# Mutational analysis of a minibinder against a SpoU family rRNA methylase

The target is a bacterial protein of the SpoU rRNA methylase family. Its binding site consists mostly of loops and helical segments, with a mix of hydrophobic, polar and charged side chains.

Target sequence: MFSEKKFLATKETSKYKRLAELLRVIILQLGDDVPRARREFETYAEWMKLPAEETLVGKNQAQMIDLYKTFRTRAGLGFERDVYLEQEPGDREVANEKPIQFAVLVHNLRSAFNVGSIIRSTDCFGLEGVHLSGYSCSPDHVTVKSAARGCQEWIPIKRWEDPFDCINWHKENGYEIIALETGEDIPDINKVTWPEKGLIILGNEELGIAPEIMAATTMKVTIPMAGRKASMNVAGAFAIMAFKIRSSYSA

Starting minibinder, 68 residues: PSEAEIKNRIRLGREGERVVKAIADNKDFLTPEEQEAILSEALRRGKAAGASEATLEYLRQLFEVLTR

Computed backbone of the complex, before any changes:
């Protein structure tokens, strides 16, 4: 904690950056730091003579999130730091179980929401991480962060210029290269024997997996559809696959 | 296909995706006729260099998705 003289000598943008950092700790309920962060925030707000509507008095969590956005804007930090904060109440400090040796390569996936959903499912089902290539959105994208709900900070995420560097590395390390595909001759997800190590490939929402990537796959599975639609949303399909794989690991 | 043929097809697919992206990123500066001419020449060169028909079709479809 800075002295009054030292704190007030900082740039206005730096003051608001510090206030936003303290609000983040309070909003996310980051352990034993919360009482300290509240005292420090109240002290700086008093020294800055902030109006009552810009203090913590009487604020619920939604109001604190709005204040966080205001202070982020005043700090010049912009929208890269979304209102959807990284750790939410009830989240664990460490993962419940070790990751299984499964990862996902996301190539040419256009929807930032789908990328974020895949990141979240990867955390939820304890997979190794997410690999990105082509047009797939960065984890820094605001919509990716919003859908991932902080999971983008908890799991390994790597971007590749060439998706085949990712695929070849995994093949060389004993991973099966697994595609979700439709067709009567493709094994049902409920009946396959999952390998010890796998890289799941996801492609474009409209076009599917690029032909040369599909040619590099070593295992194909299908999700049987009971209704009229022939396919489902790629992020939903991935969540189903991740669940089935995690379940087989525990059996 | 040999490992050399597979590597060549991968390189051609990657190069084709870069061309499609460049057209799409610049579609406000290119007429539809110019977009098509650039794509058609890239596909012709890719075919002559050994790109598969499936890759050429994927690249055309990707162009349509990204430029509509």
């Amino acid at each position: 904690m800075f002295s009054e003289k030292k704190f007030l000598a900082t740039k206005e943008t730096s003051k608001y950056k510090r206030l936003a950092e303290l609000l983040r700790v309070i909003i996310l309920q980051l352990g034993d730091d919360v009482p300290r962060a509240r005292r420090e925030f109240e002290t700086y707000a008093e020294w800055m003579k902030l109006p009552a509507e810009e203090t913590l008095v009487g604020k619920n969590q939604a109001q604190m999130i709005d204040l966080y956005k205001t202070f982020r804007t005043r700090a010049g930090l912009g929208f890269e730091r979304d209102v959807y904060l990284e750790q939410e109440p009830g989240d664990r400090e460490v993962a419940n179980e070790k990751p299984i040796q499964f990862a996902v390569l996301v190539h040419n996936l256009r929807s930032a929401f789908n990328v974020g959903s895949i990141i979240r499912s990867t955390d939820c089902f304890g997979l190794e991480g997410v690999h990105l290539s082509g047009y797939s959105c960065s984890p820094d994208h605001v919509t990716v962060k919003s859908a991932a709900r902080g999971c983008q900070e908890w799991i390994p995420i790597k971007r590749w210029e060439d998706p085949f560097d990712c695929i070849n590395w995994h093949k060389e390390n004993g991973y099966e290269i697994i595609a979700l595909e439709t067709g009567e001759d493709i094994p049902d997800i409920n009946k396959v024997t999952w390998p010890e190590k796998g890289l799941i490939i996801l492609g474009n929402e409209e076009l599917g997996i690029a032909p040369e990537i599909m040619a590099a796959t070593t295992m194909k599975v299908t999700i049987p559809m009971a209704g009229r639609k022939a396919s489902m949303n790629v992020a939903g399909a991935f969540a189903i696959m991740a669940f089935k794989i995690r379940s087989s690991y525990s059996a | 296909p040999s490992e050399a043929e597979i590597k060549n097809r991968i390189r051609l697919g990657r190069e084709g995706e870069r061309v499609v992206k460049a057209i799409a990123d610049n579609k406000d500066f290119l007429t539809p006729e110019e977009q098509e001419a650039i794509l058609s020449e890239a596909l012709r060169r890719g075919k002559a260099a050994g790109a598969s028909e499936a890759t050429l079709e994927y690249l055309r479809q990707l162009f349509e998705v990204l430029t509509r």

The binder meets the target through its first and third helices. Each variant adds one binder mutation to the current lead, initially the starting design, and is compared with that lead. All structures and outcomes are computed, and none has been measured experimentally.

## Tyr58 to Phe

Mutating Tyr58 to Phe in the third helix is predicted to be deleterious. The tyrosine hydrogen-bonds to target Asn108 and rests against target Leu207, Ala210 and Pro211, whereas the variant cannot be placed reliably on the target. Phenylalanine lacks only the hydroxyl, which suggests that the hydrogen bond matters.

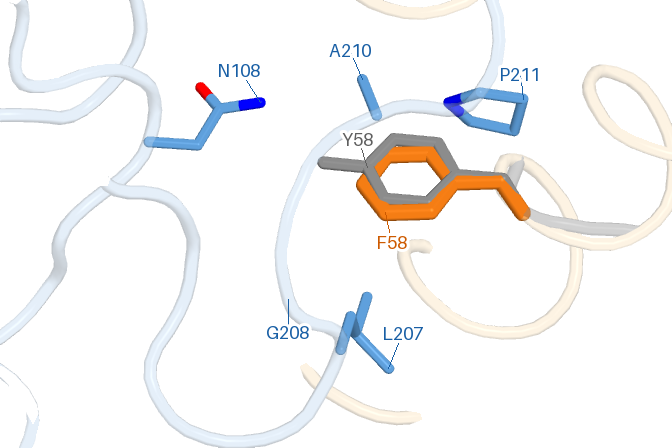
Tyr58 to Phe, with the old side chain in gray, the new one in orange, and target Asn108, Leu207, Ala210 and Pro211 in blue. Each close-up shows one of several predicted models, with close polar atoms joined by dashes; the text counts only contacts that most of the models share.

## Arg9 to Asn

In the first helix, Arg9 to Asn is predicted to be neutral. The arginine only grazes target Glu212 and the asparagine makes no consistent contact, so little seems to depend on this side chain. Elsewhere, binder Leu62 gains contact with target Asn108, while binder Ser52 loses its hydrogen bond to target Glu212. The mutation is not kept.

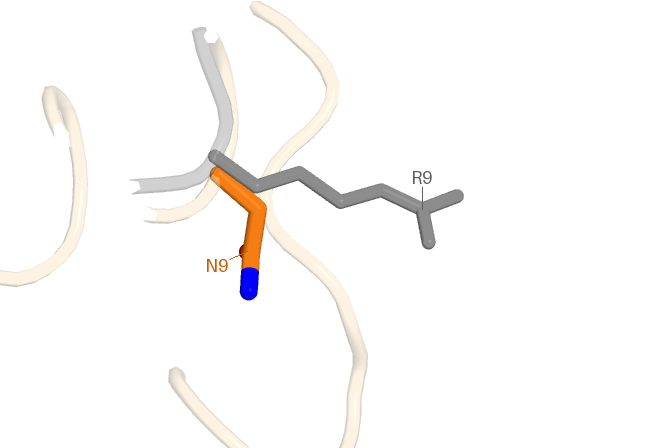
Arg9 to Asn, with no target residue near enough to show.

## Tyr58 to Leu

Predicted affinity is lower for Tyr58 to Leu, and the binding mode becomes uncertain. Leucine remains hydrophobic, but its side chain cannot hydrogen-bond to target Asn108 and probably covers target Leu207, Ala210 and Pro211 less well than a ring.

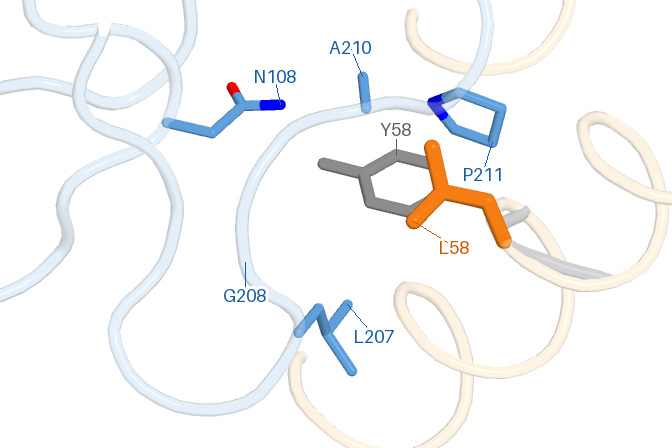
Tyr58 to Leu beside target Asn108, Leu207, Ala210 and Pro211.

## Leu62 to Asp

The Leu62 to Asp variant is expected to be a weaker binder. This third-helix leucine lies against target Tyr135 and Leu207, and with aspartate no dependable complex emerges. Burying a short, charged side chain against these largely nonpolar residues is likely to be costly.

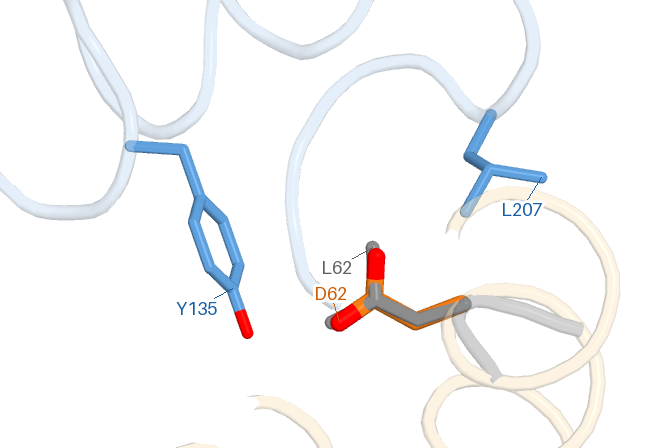
Leu62 to Asp with target Tyr135 and Leu207.

## Val65 to Tyr

Near the end of the third helix, Val65 to Tyr is predicted to be beneficial. Valine touches target Arg110, Glu206 and Leu207 and makes a backbone hydrogen bond to Arg110. Tyrosine retains only the packing with Arg110 and Glu206.

The binder also shifts: its Arg14 trades packing against target Asp162 for target Phe164, and its Ser52 and Thr55 lose their hydrogen bonds to target Glu212. A broad ring may cover the neighboring long side chains better, although the contacts alone do not clearly explain the gain. This variant becomes the current lead.

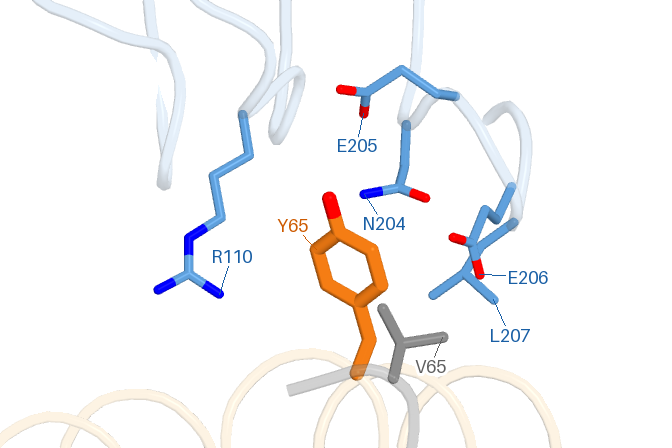
Val65 to Tyr among target Arg110, Asn204, Glu205, Glu206 and Leu207.

## Glu17 to Met

Changing Glu17 to Met in the first helix lowers predicted affinity. The glutamate hydrogen-bonds to target His107 and Asn108, although it sits near the like charge of target Glu212. Methionine removes that charge, yet leaves the binder without a well-defined position. The hydrogen bonds appear to outweigh any repulsion.

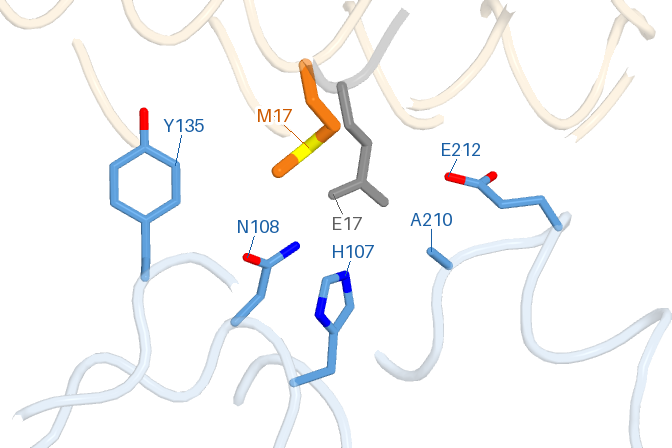
Glu17 to Met with target His107, Asn108, Tyr135, Ala210 and Glu212.

## Gly13 to Phe

With Gly13 to Phe, also in the first helix, predicted affinity is much higher. Glycine scarcely reaches target Glu212, whereas the phenyl ring settles against target Phe164, Ala210 and Glu212, apparently filling vacant space with hydrophobic surface. Binder Thr55 regains its hydrogen bond to target Glu212, binder Glu17 is no longer close to that residue's charge, and binder Arg14 loses contact with target Phe164. The current lead now carries Phe13 and Tyr65.

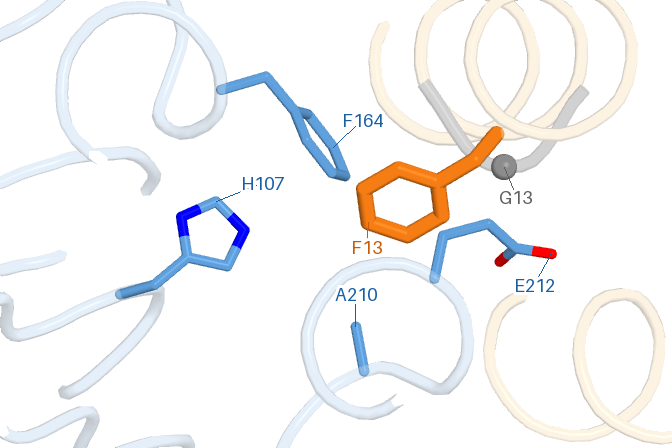
Gly13 to Phe near target His107, Phe164, Ala210 and Glu212.

## Gln61 to Lys

The third-helix mutation Gln61 to Lys is predicted to be neutral and is not carried forward. Both side chains lean on target Leu207, presumably through their similarly slim, flexible carbon stems.

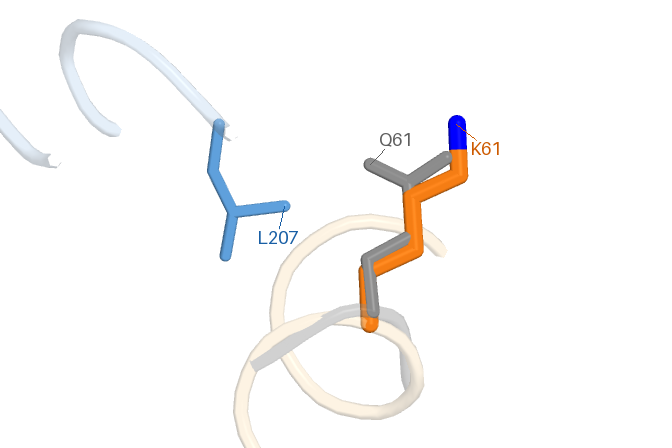
Gln61 to Lys next to target Leu207.

## Val20 to Tyr

Val20 to Tyr is predicted to be strongly deleterious. This first-helix valine has no persistent contact with the target, so lost contacts do not explain why the variant fails to dock convincingly. The larger ring may disturb the packing of the binder's own helices.

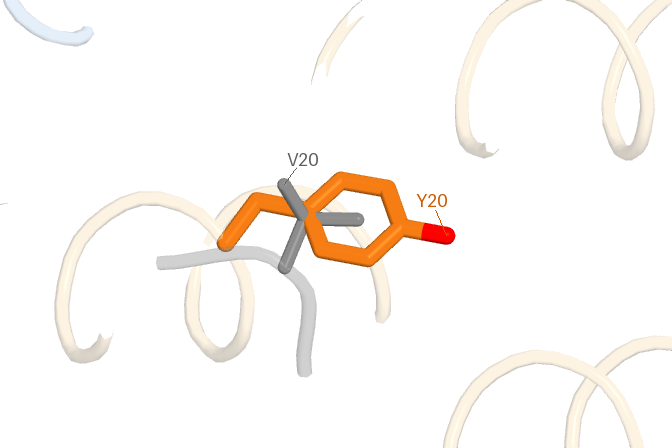
Val20 to Tyr, with no target residue within drawing range.

## Tyr58 to Ala

A much weaker binder is expected from Tyr58 to Ala, and no reliable bound arrangement is found. A methyl group cannot hydrogen-bond to target Asn108 and probably leaves the patch at target Leu207, Ala210 and Pro211 uncovered.

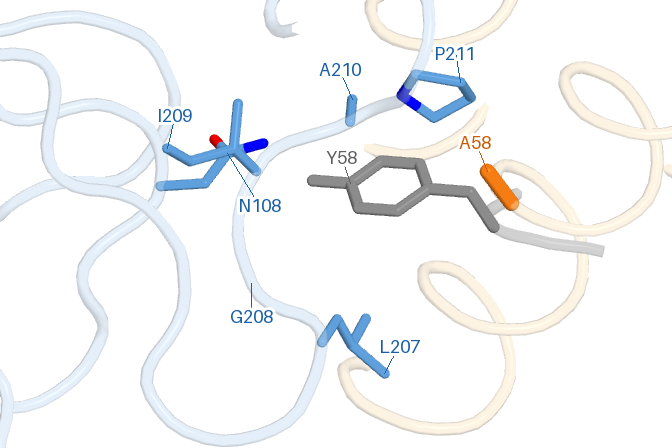
Tyr58 to Ala with target Asn108 and the stretch from Leu207 to Pro211.

## Arg68 to Pro

At the binder's C-terminus, Arg68 to Pro gives lower predicted affinity. Arginine forms a salt bridge with target Glu206, while proline makes no lasting contact. The charge pair seems to contribute even from the end of the chain.

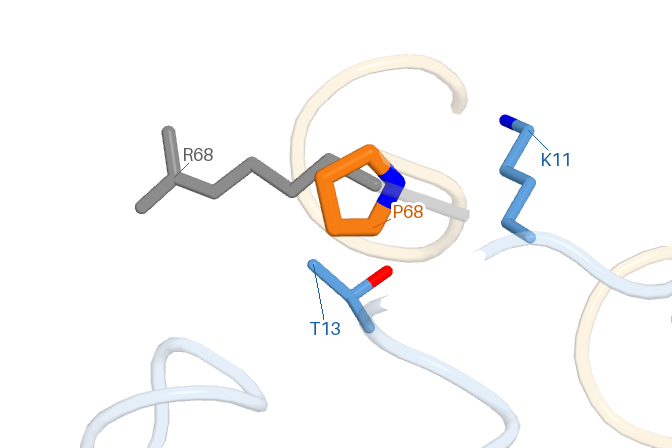
Arg68 to Pro with target Lys11 and Thr13.

## Gln61 to Trp

Predicted affinity is much lower for Gln61 to Trp. Tryptophan touches target Leu207 just as glutamine does, so the contacts offer no explanation. Since lysine is tolerated here, the bulk and rigidity of the indole may be the difficulty.

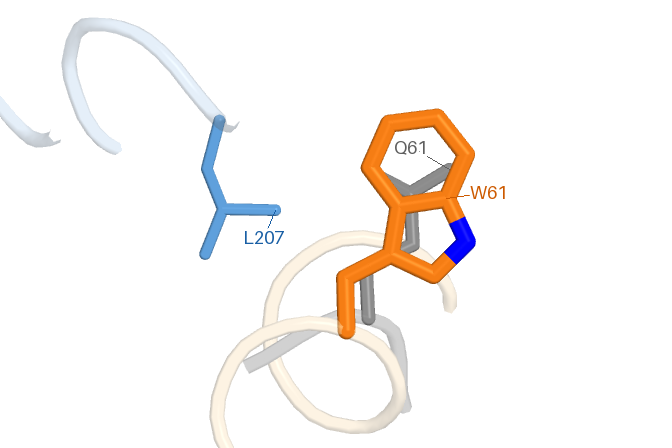
Gln61 to Trp beside target Leu207.

## Ile10 to Leu

Ile10 to Leu, in the first helix, is predicted to be deleterious. Both isomers contact target Phe164 and Glu212, leaving the cause unclear. Isoleucine's branching may simply fit this surface more closely.

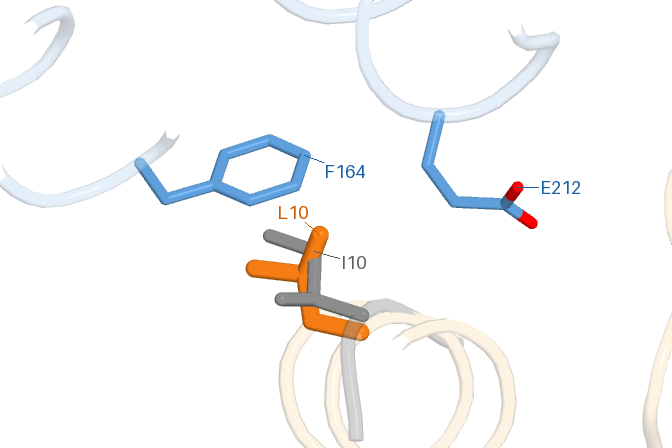
Ile10 to Leu with target Phe164 and Glu212.

## Tyr58 to Val

The Tyr58 to Val variant is expected to be a far weaker binder, and its placement on the target is unresolved. Valine has no hydroxyl for target Asn108 and is probably too short to span target Leu207, Ala210 and Pro211. Together with the phenylalanine, leucine and alanine variants, it suggests that the position needs both the reach of the ring and its polar tip.

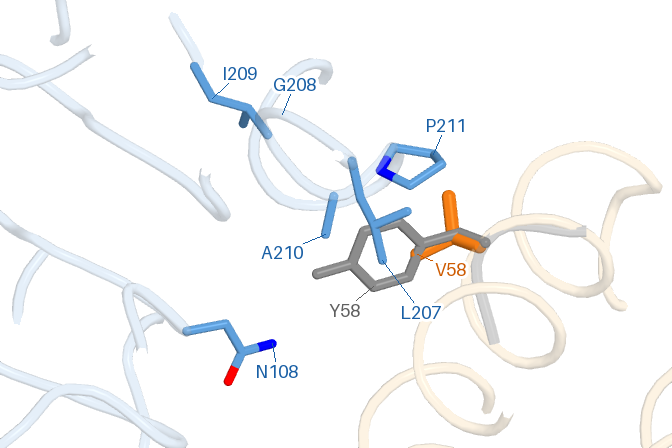
Tyr58 to Val near target Asn108 and the stretch from Leu207 to Pro211.

## Thr55 to Ile

Early in the third helix, Thr55 to Ile is predicted to be highly deleterious. Threonine both touches and hydrogen-bonds to target Glu212. Isoleucine keeps the contact and also reaches target Pro211, but loses the bond. The added packing apparently cannot compensate for placing a nonpolar group beside the carboxylate.

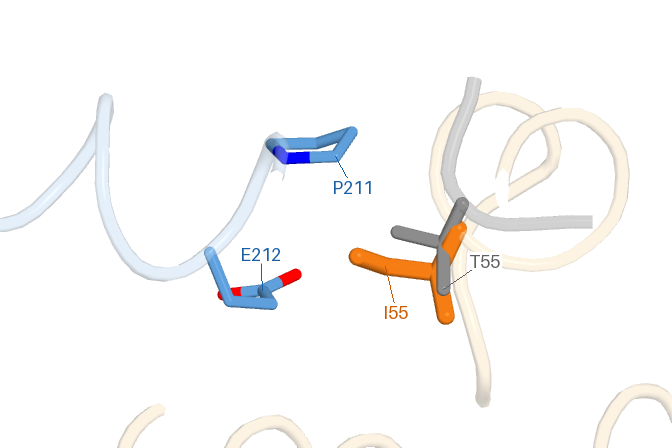
Thr55 to Ile beside target Pro211 and Glu212.

## Lys21 to Tyr

Lys21 to Tyr, in the first helix, is expected to yield a much stronger binder. Lysine engages only target Tyr135, through packing and a backbone hydrogen bond. Tyrosine gives up that bond but spreads across target Asn108, Gly134 and Tyr135 and hydrogen-bonds to Asn108. A ring with a polar tip plausibly suits this partly aromatic, partly polar surface.

Binder Arg14 may add to the gain, as it now touches target Pro163, forms a salt bridge with target Glu161 and hydrogen-bonds to that residue's backbone. Tyr21 joins the current lead.

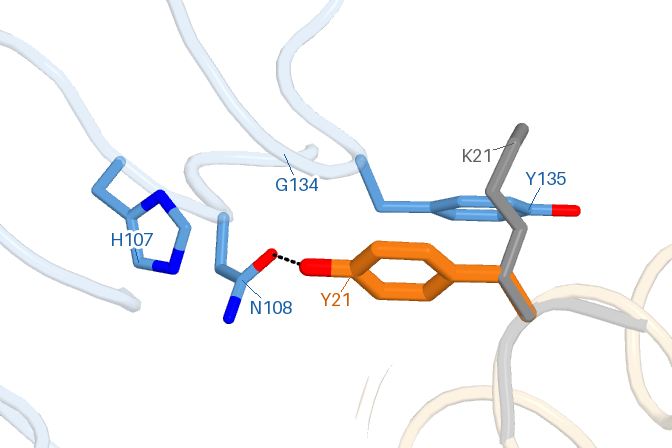
Lys21 to Tyr with target His107, Asn108, Gly134 and Tyr135.

## Gly46 to Leu

Predicted affinity is essentially unchanged by Gly46 to Leu. The position lies in the second helix, where neither residue makes sustained contact with the target, and glycine is retained.

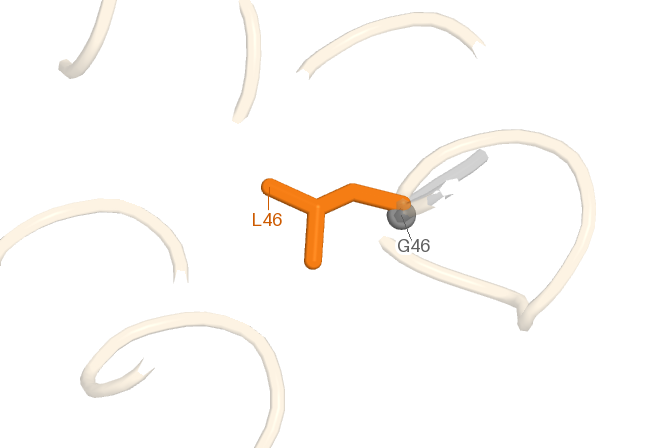
Gly46 to Leu, with no target residue close enough to appear.

## The final design

The best design overall combines Val65 to Tyr, Gly13 to Phe and Lys21 to Tyr. Its predicted affinity is much higher than that of the starting design, and its interface is modelled with confidence.

Final sequence: PSEAEIKNRIRLFREGERVVYAIADNKDFLTPEEQEAILSEALRRGKAAGASEATLEYLRQLFEYLTR

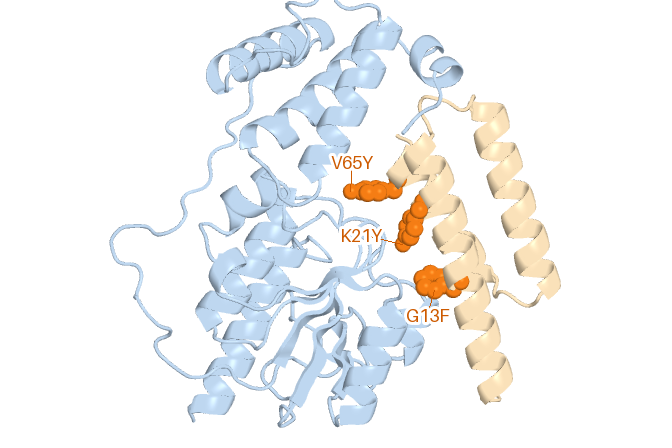
The final complex, with the target in pale blue, the binder in pale orange and the side chains that differ from the start as orange spheres.

## What the target wants from a binder

The predictions favor aromatic side chains at specific binder positions: Phe13 against target Phe164 and Ala210, Tyr21 against target Tyr135, Tyr58 over target Leu207, Ala210 and Pro211, and Tyr65 alongside target Arg110 and Glu206. In the final model, binder Tyr65 also hydrogen-bonds to target Glu205. Binder Ile10 and Leu62 complete the hydrophobic packing.

They also favor supplying partners for the target's polar groups. Binder Glu17, Tyr21 and Tyr58 converge on target Asn108, binder Thr55 hydrogen-bonds to target Glu212, and binder Arg68 pairs with target Glu206. Binder Arg14 and Arg18 meet the acidic patch at target Glu161 and Asp162, although no variant tests them.

The predictions disfavor exchanging the polar side chains at binder positions 17, 55, 58 and 68 for nonpolar ones, placing an acid at 62, or introducing a large ring at 20 or 61. Added bulk is favored where it can lie against available target surface while the key hydrogen-bonding side chains stay in place.